Biochemist: The target is the EngA-type G domain of the GTPase Der from Nitratiruptor sp.: KKIAIIGKPNVGKSSLFNRILKQRDAIVSETEGTTRDVKRRIVQIGEKEAEILDTGGIEDRNELFEKVKQKSLEAAKDADIILYMVDGKKLPDEEDKQIFRSLQKLGKKIALVINKIDNDKEEENVWNFYEFGTQDIFPISVSHNRKVKRLLDWVEKQLPKKE

The starting minibinder is: NKLKRVIRKIKRIIKKYKPLIYPVVTAMAELARRGGKEKYIKQARRIVEANLKLAVEEILDALAEL

Co-folded model of the target and the binder:
Amino acid sequence: KKIAIIGKPNVGKSSLFNRILKQRDAIVSETEGTTRDVKRRIVQIGEKEAEILDTGGIEDRNELFEKVKQKSLEAAKDADIILYMVDGKKLPDEEDKQIFRSLQKLGKKIALVINKIDNDKEEENVWNFYEFGTQDIFPISVSHNRKVKRLLDWVEKQLPKKE
Amino acid sequence: NKLKRVIRKIKRIIKKYKPLIYPVVTAMAELARRGGKEKYIKQARRIVEANLKLAVEEILDALAEL
């Protein structure tokens, strides 16, 4: 199964991506011998394996909303599990809600990951994000390694058993 | 049959959105009891309105499949 981390620029996508790659049980492998040297990132999530997709194309802060939405849908096309990441220090915005809704319509497993929730007081901000229409909400702080395990446990539950 | 499939889909939609309304409102009411009542009532309204709008949209889309 394939995992994509999607969201607007500067919400912490690269930090989460790197954190997953650096998990103690993560295994990074590269596919050789292709005419287009495609790198696959196979990672261990708890007792299971998944591929994490490189979604670096969604980093241009000045792009029009429709382009950001299109790129998000394209990045999600090959994914089985979507981690939609937002900045928890800000109120929910309409663009994020529209993108999230479009991704939900793909019928794939999707979590709303609220990054930058650095302490228990900031957990109060999480209630605002129920406007997204999902119960699969994961407030985390990548920089403080806060509650990331709970997110990864949820991801593991979506994965098939090894063997 | 098509009617049974649409009815199951609508039941799933209702099951999806019910826990986003009642437990959220209950949580907002508890927070409002502690202080900041107007803030939490406004927040609860926004959450309920957003989720009801989404639920209605999905139900109408399911009915259109008939």

Every structure and verdict here comes from prediction, with no measured affinity behind it. Will lysine in place of the binder's Ala50 let it engage the target more strongly?

Structural biologist: No, far less strongly, by prediction. Ala50, on the binder's second helix, rests against the target's Glu131. Lysine might seem a natural partner for that acid, but the mutant cannot be placed reliably on the target. Perhaps a long side chain has no room there.

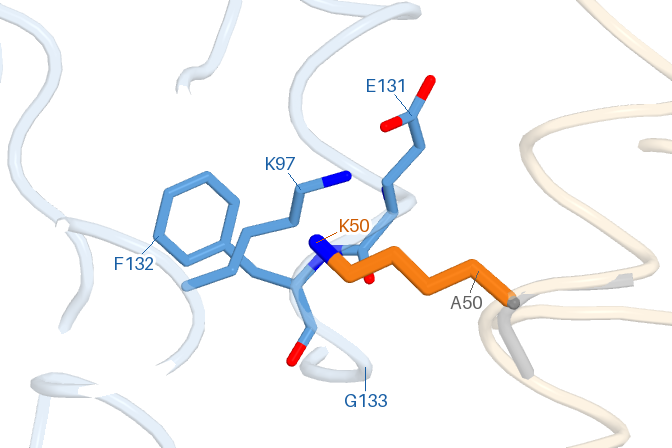
Lysine in place of Ala50, overlaid on the earlier design's pose, with the old side chain gray, the new one orange, and target residues Lys97, Glu131, Phe132 and Gly133 blue. Here and below, any dashes link polar atoms that lie close in one sampled model; the text goes by what most predictions agree on, which may be fewer bonds.

Biochemist: Does binding rise with histidine in place of Tyr40?

Structural biologist: No, predicted binding stays flat. The binder's Tyr40, on the second helix, hydrogen-bonds to the target's Glu124, while the shorter histidine finds no lasting partner. That bond appears dispensable, and the starting design remains the running best.

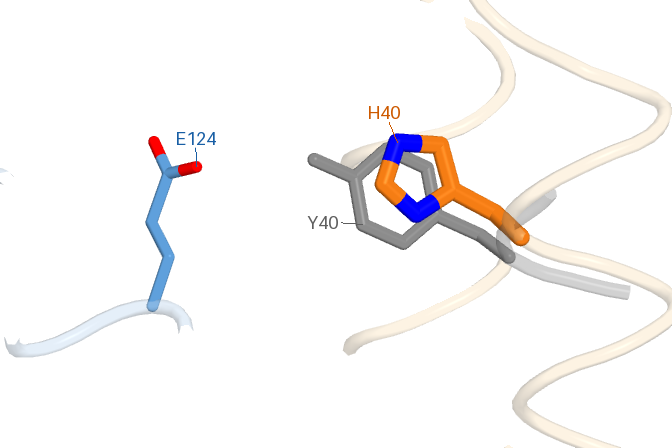
Histidine in place of Tyr40, with the target's Glu124.

Biochemist: Does aspartate in place of Pro19 give better affinity than the running best has?

Structural biologist: Yes, better predicted affinity, so the change is carried forward. Proline, in the binder's first helix, leans on the target's Gln135, whereas aspartate makes a backbone hydrogen bond to it. Elsewhere, the binder's Lys39 gains a salt bridge to the target's Glu124, and its Tyr40 settles against that same residue, though its Tyr17 loses a hydrogen bond to the target's Arg101. Proline restricts the backbone and lacks an amide hydrogen, so removing it may let the helix sit better.

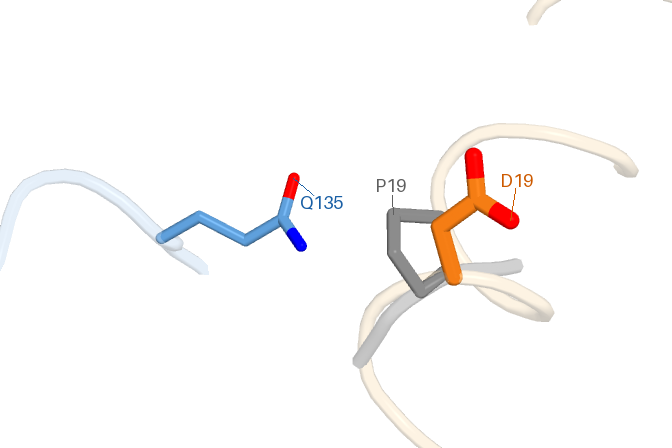
Aspartate in place of Pro19, with the target's Gln135.

Biochemist: What's the verdict on tyrosine in place of Ala50?

Structural biologist: Unfavourable, with much weaker modelled binding. Tyrosine keeps alanine's contact with the target's Glu131 and adds hydrogen bonds to its Glu94 and Lys97, but the binder's Tyr40 stops nestling against the target's Glu124. Taken with the lysine mutant, this suggests that bulk at position 50 disturbs a close fit, even when it brings new bonds.

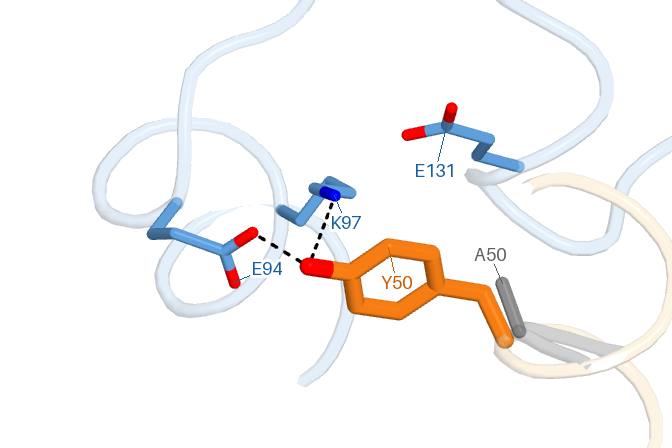
Tyrosine in place of Ala50, with the target's Glu94, Lys97 and Glu131.

Biochemist: Is the mutant with tyrosine in place of Asn51 predicted to be the better binder?

Structural biologist: No, predicted far worse. From the binder's second helix, Asn51 hydrogen-bonds to the backbone of the target's Tyr130. With tyrosine, no dependable bound arrangement emerges. A backbone partner has little freedom to adjust, so the compact amide probably offers a geometry that a large ring cannot match.

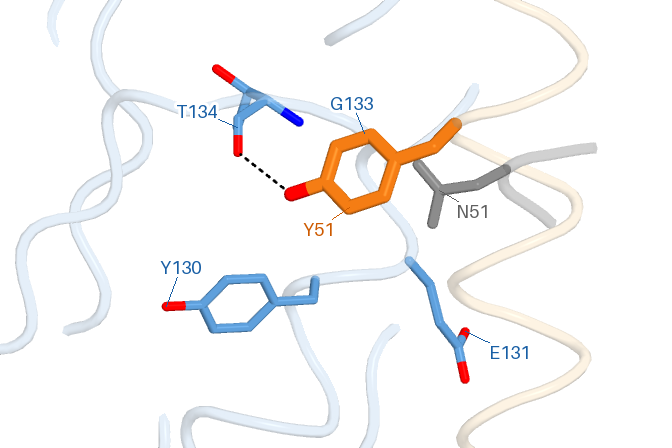
Tyrosine in place of Asn51, with the target's Tyr130, Glu131, Gly133 and Thr134.

Biochemist: Will phenylalanine in place of Leu20 let the binder engage more strongly?

Structural biologist: No, much less strongly in the prediction. Leu20, on the binder's first helix, fits against the target's Tyr130 and the loop of Gly133, Thr134 and Gln135. Phenylalanine keeps the loop but loses Tyr130, and the binder's Tyr40 parts from the target's Glu124. Both side chains are hydrophobic, so shape is the likely problem.

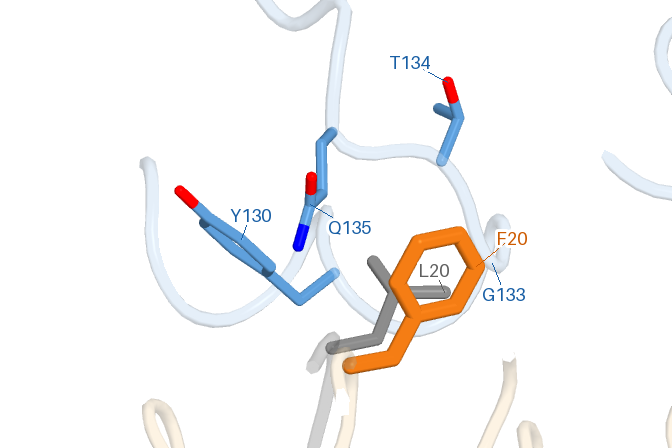
Phenylalanine in place of Leu20, with the target's Tyr130, Gly133, Thr134 and Gln135.

Biochemist: Tell me whether binding rises with lysine in place of Asp19.

Structural biologist: No, computed binding stays level. Lysine only grazes the target's Gln135, without aspartate's backbone hydrogen bond. Since the charge reverses and the bond goes at no evident cost, the earlier gain probably comes from removing proline. Asp19 stays.

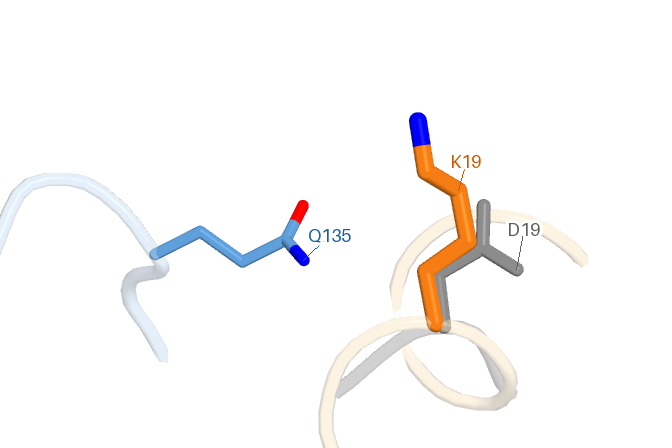
Lysine in place of Asp19, with the target's Gln135.

Biochemist: Does arginine in place of Lys16 give better affinity than the running best has?

Structural biologist: No, about equal predicted affinity. Lys16, on the binder's first helix, holds its positive charge near the target's likewise positive Arg101. Arginine keeps that charge and just brushes the target's Gly133. The binder's Tyr40 also lets go of the target's Glu124, again suggesting that this contact matters little.

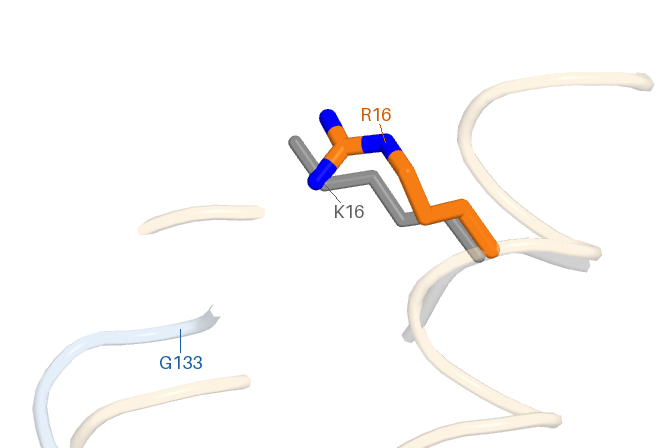
Arginine in place of Lys16, with the target's Gly133.

Biochemist: What's the verdict on lysine in place of Val56?

Structural biologist: Neutral. Modelled binding is unchanged. This position lies on the binder's second helix, but neither valine nor lysine keeps in touch with the target, so the new charge has no partner across the interface.

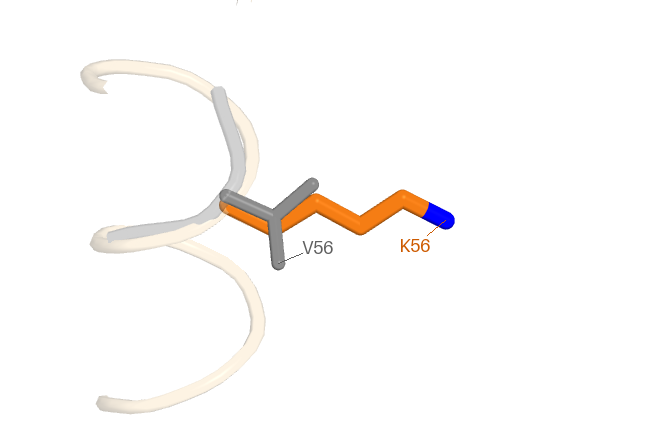
Lysine in place of Val56, with no target residue near enough to draw.

Biochemist: Is the mutant with asparagine in place of Asp19 predicted to bind better?

Structural biologist: No, predicted comparable. The neutral amide preserves the backbone hydrogen bond to the target's Gln135. Acidic, basic and neutral residues all fare alike here, which supports the idea that proline is the obstacle. The running best keeps aspartate.

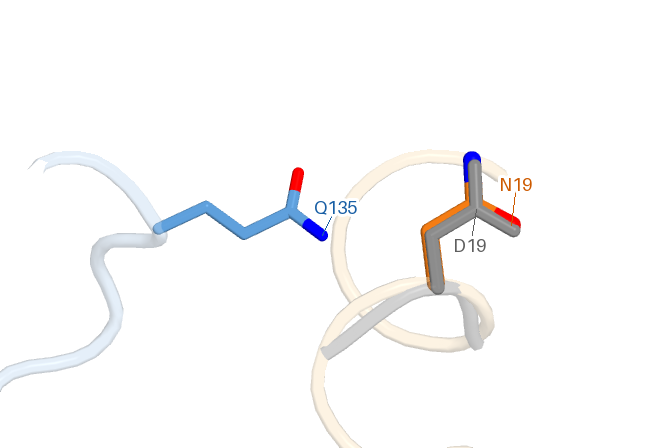
Asparagine in place of Asp19, with the target's Gln135.

Biochemist: With lysine in place of Pro23, is binding increased, decreased or unchanged?

Structural biologist: Increased, by a large predicted margin. Pro23, in the binder's first helix, scarcely reaches the target's Trp127. Lysine lies against that ring and hydrogen-bonds to the target's Tyr130. Its hydrocarbon stem suits an aromatic surface, and losing proline may also steady the helix, though this mutant cannot separate those effects. The running best now carries Asp19 and Lys23.

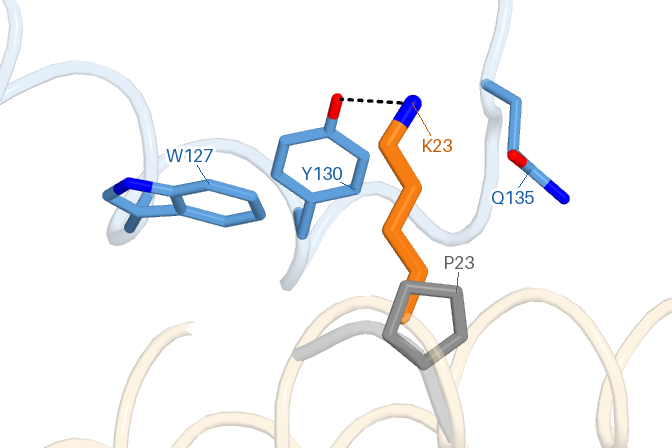
Lysine in place of Pro23, with the target's Trp127, Tyr130 and Gln135.

Biochemist: Will leucine in place of Ala27 let the binder engage more strongly?

Structural biologist: No, it is expected to engage far less strongly. Ala27, a turn further along the binder's first helix, sits against the target's Trp127. Leucine touches both Trp127 and Tyr130 on the target, but the binder's Lys23 loses its hold on the tryptophan. The larger side chain probably crowds an already snug patch.

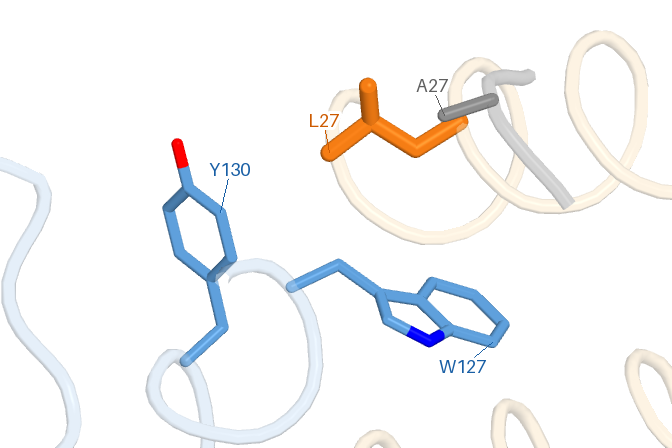
Leucine in place of Ala27, with the target's Trp127 and Tyr130.

Biochemist: Does binding rise with glutamine in place of Leu54?

Structural biologist: No, predicted binding falls. Leu54, on the binder's second helix, lies against the target's Arg101. Glutamine instead hydrogen-bonds to the backbone of the target's Glu131, and the binder's Glu57 loses its salt bridge to that arginine. Leucine may support the arginine's nonpolar stem and position its charged tip, a role the new bond apparently cannot replace.

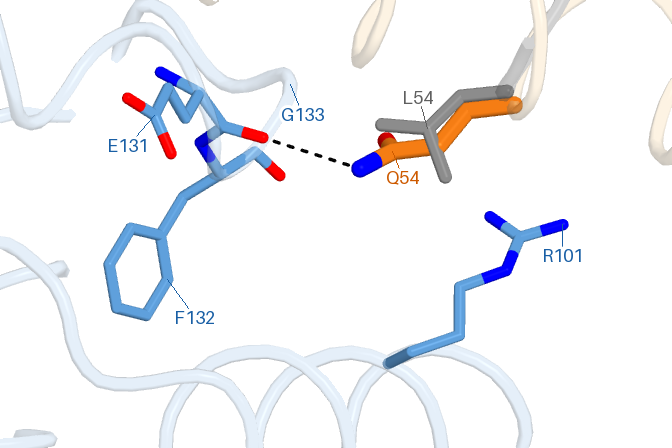
Glutamine in place of Leu54, with the target's Arg101, Glu131, Phe132 and Gly133.

Biochemist: Does tyrosine in place of Met28 give better affinity than the running best has?

Structural biologist: No, poorer computed affinity. Either residue meets the target's Trp127 from the first helix. With tyrosine, though, the binder's Val24 loses that tryptophan and its Gln43 loses a hydrogen bond to the target's Asn128. The binder's Arg46 and Ile47 gain packing against the target's Glu131 and Asn128, respectively. A rigid ring seems to force a rearrangement that flexible methionine avoids.

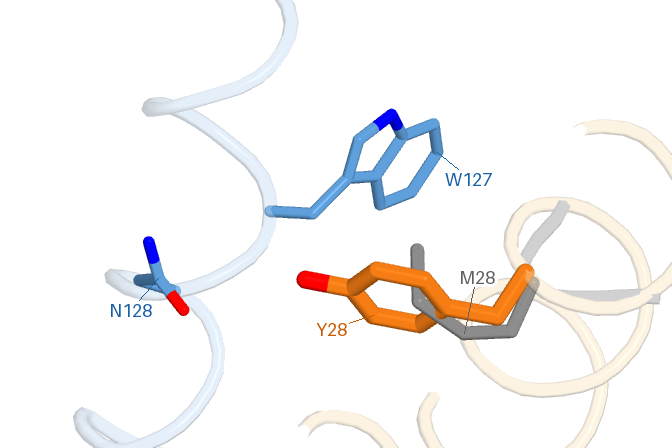
Tyrosine in place of Met28, with the target's Trp127 and Asn128.

Biochemist: And the verdict on isoleucine in place of Gln43?

Structural biologist: Neutral, with predicted binding unchanged. Gln43, on the binder's second helix, hydrogen-bonds to the target's Asn128, which nonpolar isoleucine merely skims. The bond looks expendable, possibly because the binder's Arg46 also bonds to that asparagine. Gln43 stays.

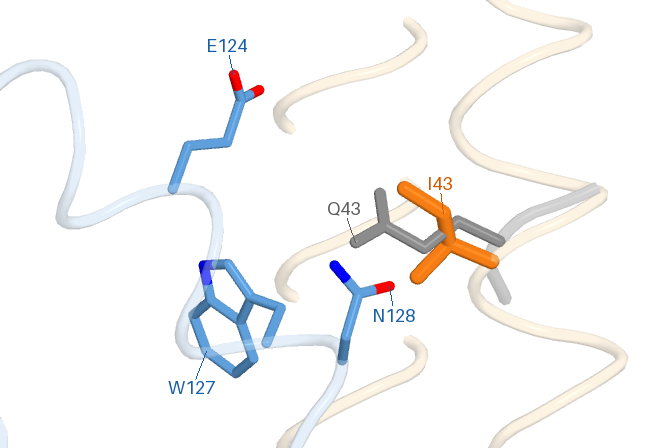
Isoleucine in place of Gln43, with the target's Glu124, Trp127 and Asn128.

Biochemist: Is the mutant with threonine in place of Leu20 predicted to be the better binder?

Structural biologist: No, predicted worse. Threonine still meets the target's Tyr130 and hydrogen-bonds to its Gln135, as the backbone of the binder's Lys16 now does too. But leucine's packing along the target's Gly133 to Gln135 loop is gone. Phenylalanine keeps the loop packing and threonine keeps the tyrosine, so leucine's advantage may be that it covers both.

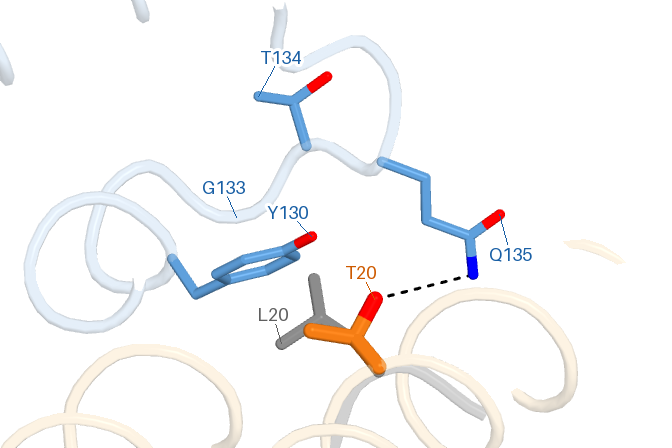
Threonine in place of Leu20, with the target's Tyr130, Gly133, Thr134 and Gln135.

Biochemist: How would you classify binding with valine in place of Lys23: increased, decreased or unchanged?

Structural biologist: Unchanged, by prediction. Valine still rests on the target's Trp127 but cannot hydrogen-bond to its Tyr130, and the binder's Val24 slips off the tryptophan. Lysine's charge and hydrogen bond therefore seem unnecessary. The gain over proline more likely reflects what lysine and valine share, a regular backbone and contact with the ring. Lys23 stays.

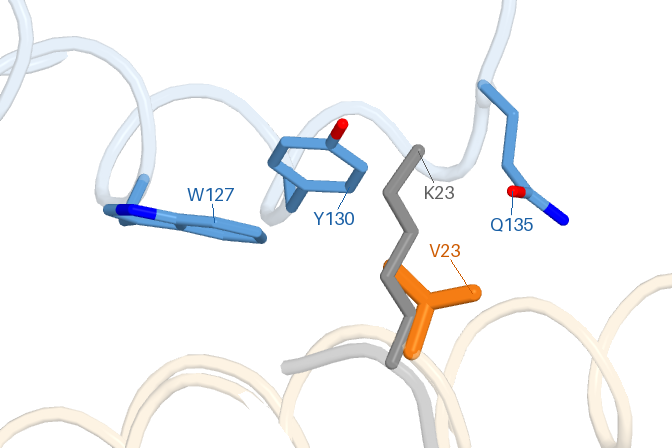
Valine in place of Lys23, with the target's Trp127, Tyr130 and Gln135.

Biochemist: Which design comes out best overall?

Structural biologist: The one with aspartate in place of Pro19 and lysine in place of Pro23. It is predicted to bind far better than the start, with a confidently modelled interface. Its sequence is: NKLKRVIRKIKRIIKKYKDLIYKVVTAMAELARRGGKEKYIKQARRIVEANLKLAVEEILDALAEL

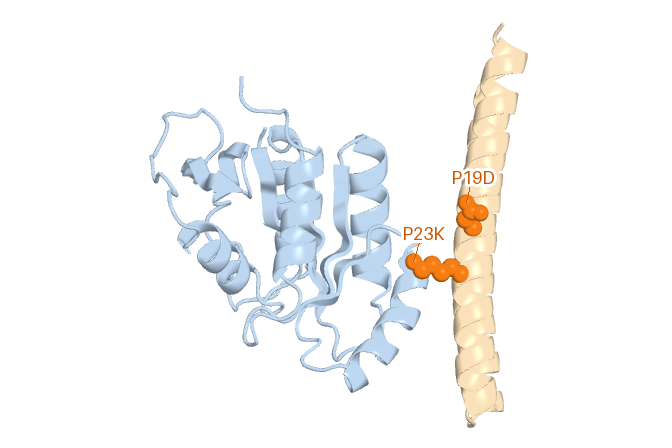
The whole final complex, with the target pale blue, the binder pale orange, and the binder's changed side chains, Asp19 and Lys23, as orange spheres.

Biochemist: So what does this target want from a binder?

Structural biologist: The predictions favour a close fit around the target's Trp127, Tyr130 and the adjoining loop. On the binder's first helix, that means leucine at 20, small alanine at 27 and flexible methionine at 28. Proline is best avoided at 19, where charge seems unimportant, and at 23, where either lysine or valine can lie against the tryptophan.

On the binder's second helix, they favour alanine at 50, asparagine at 51 to bond with the target's backbone, and nonpolar leucine at 54 against the target's Arg101. The binder's Val24, Arg46, Ile47 and Glu57 also make contacts, but no mutant tests them directly, while the side-chain hydrogen bonds from 23, 40 and 43 each appear optional. Above all, the predictions argue against extra bulk at 20, 27, 28, 50 and 51, and against trading either leucine's packing for a hydrogen bond.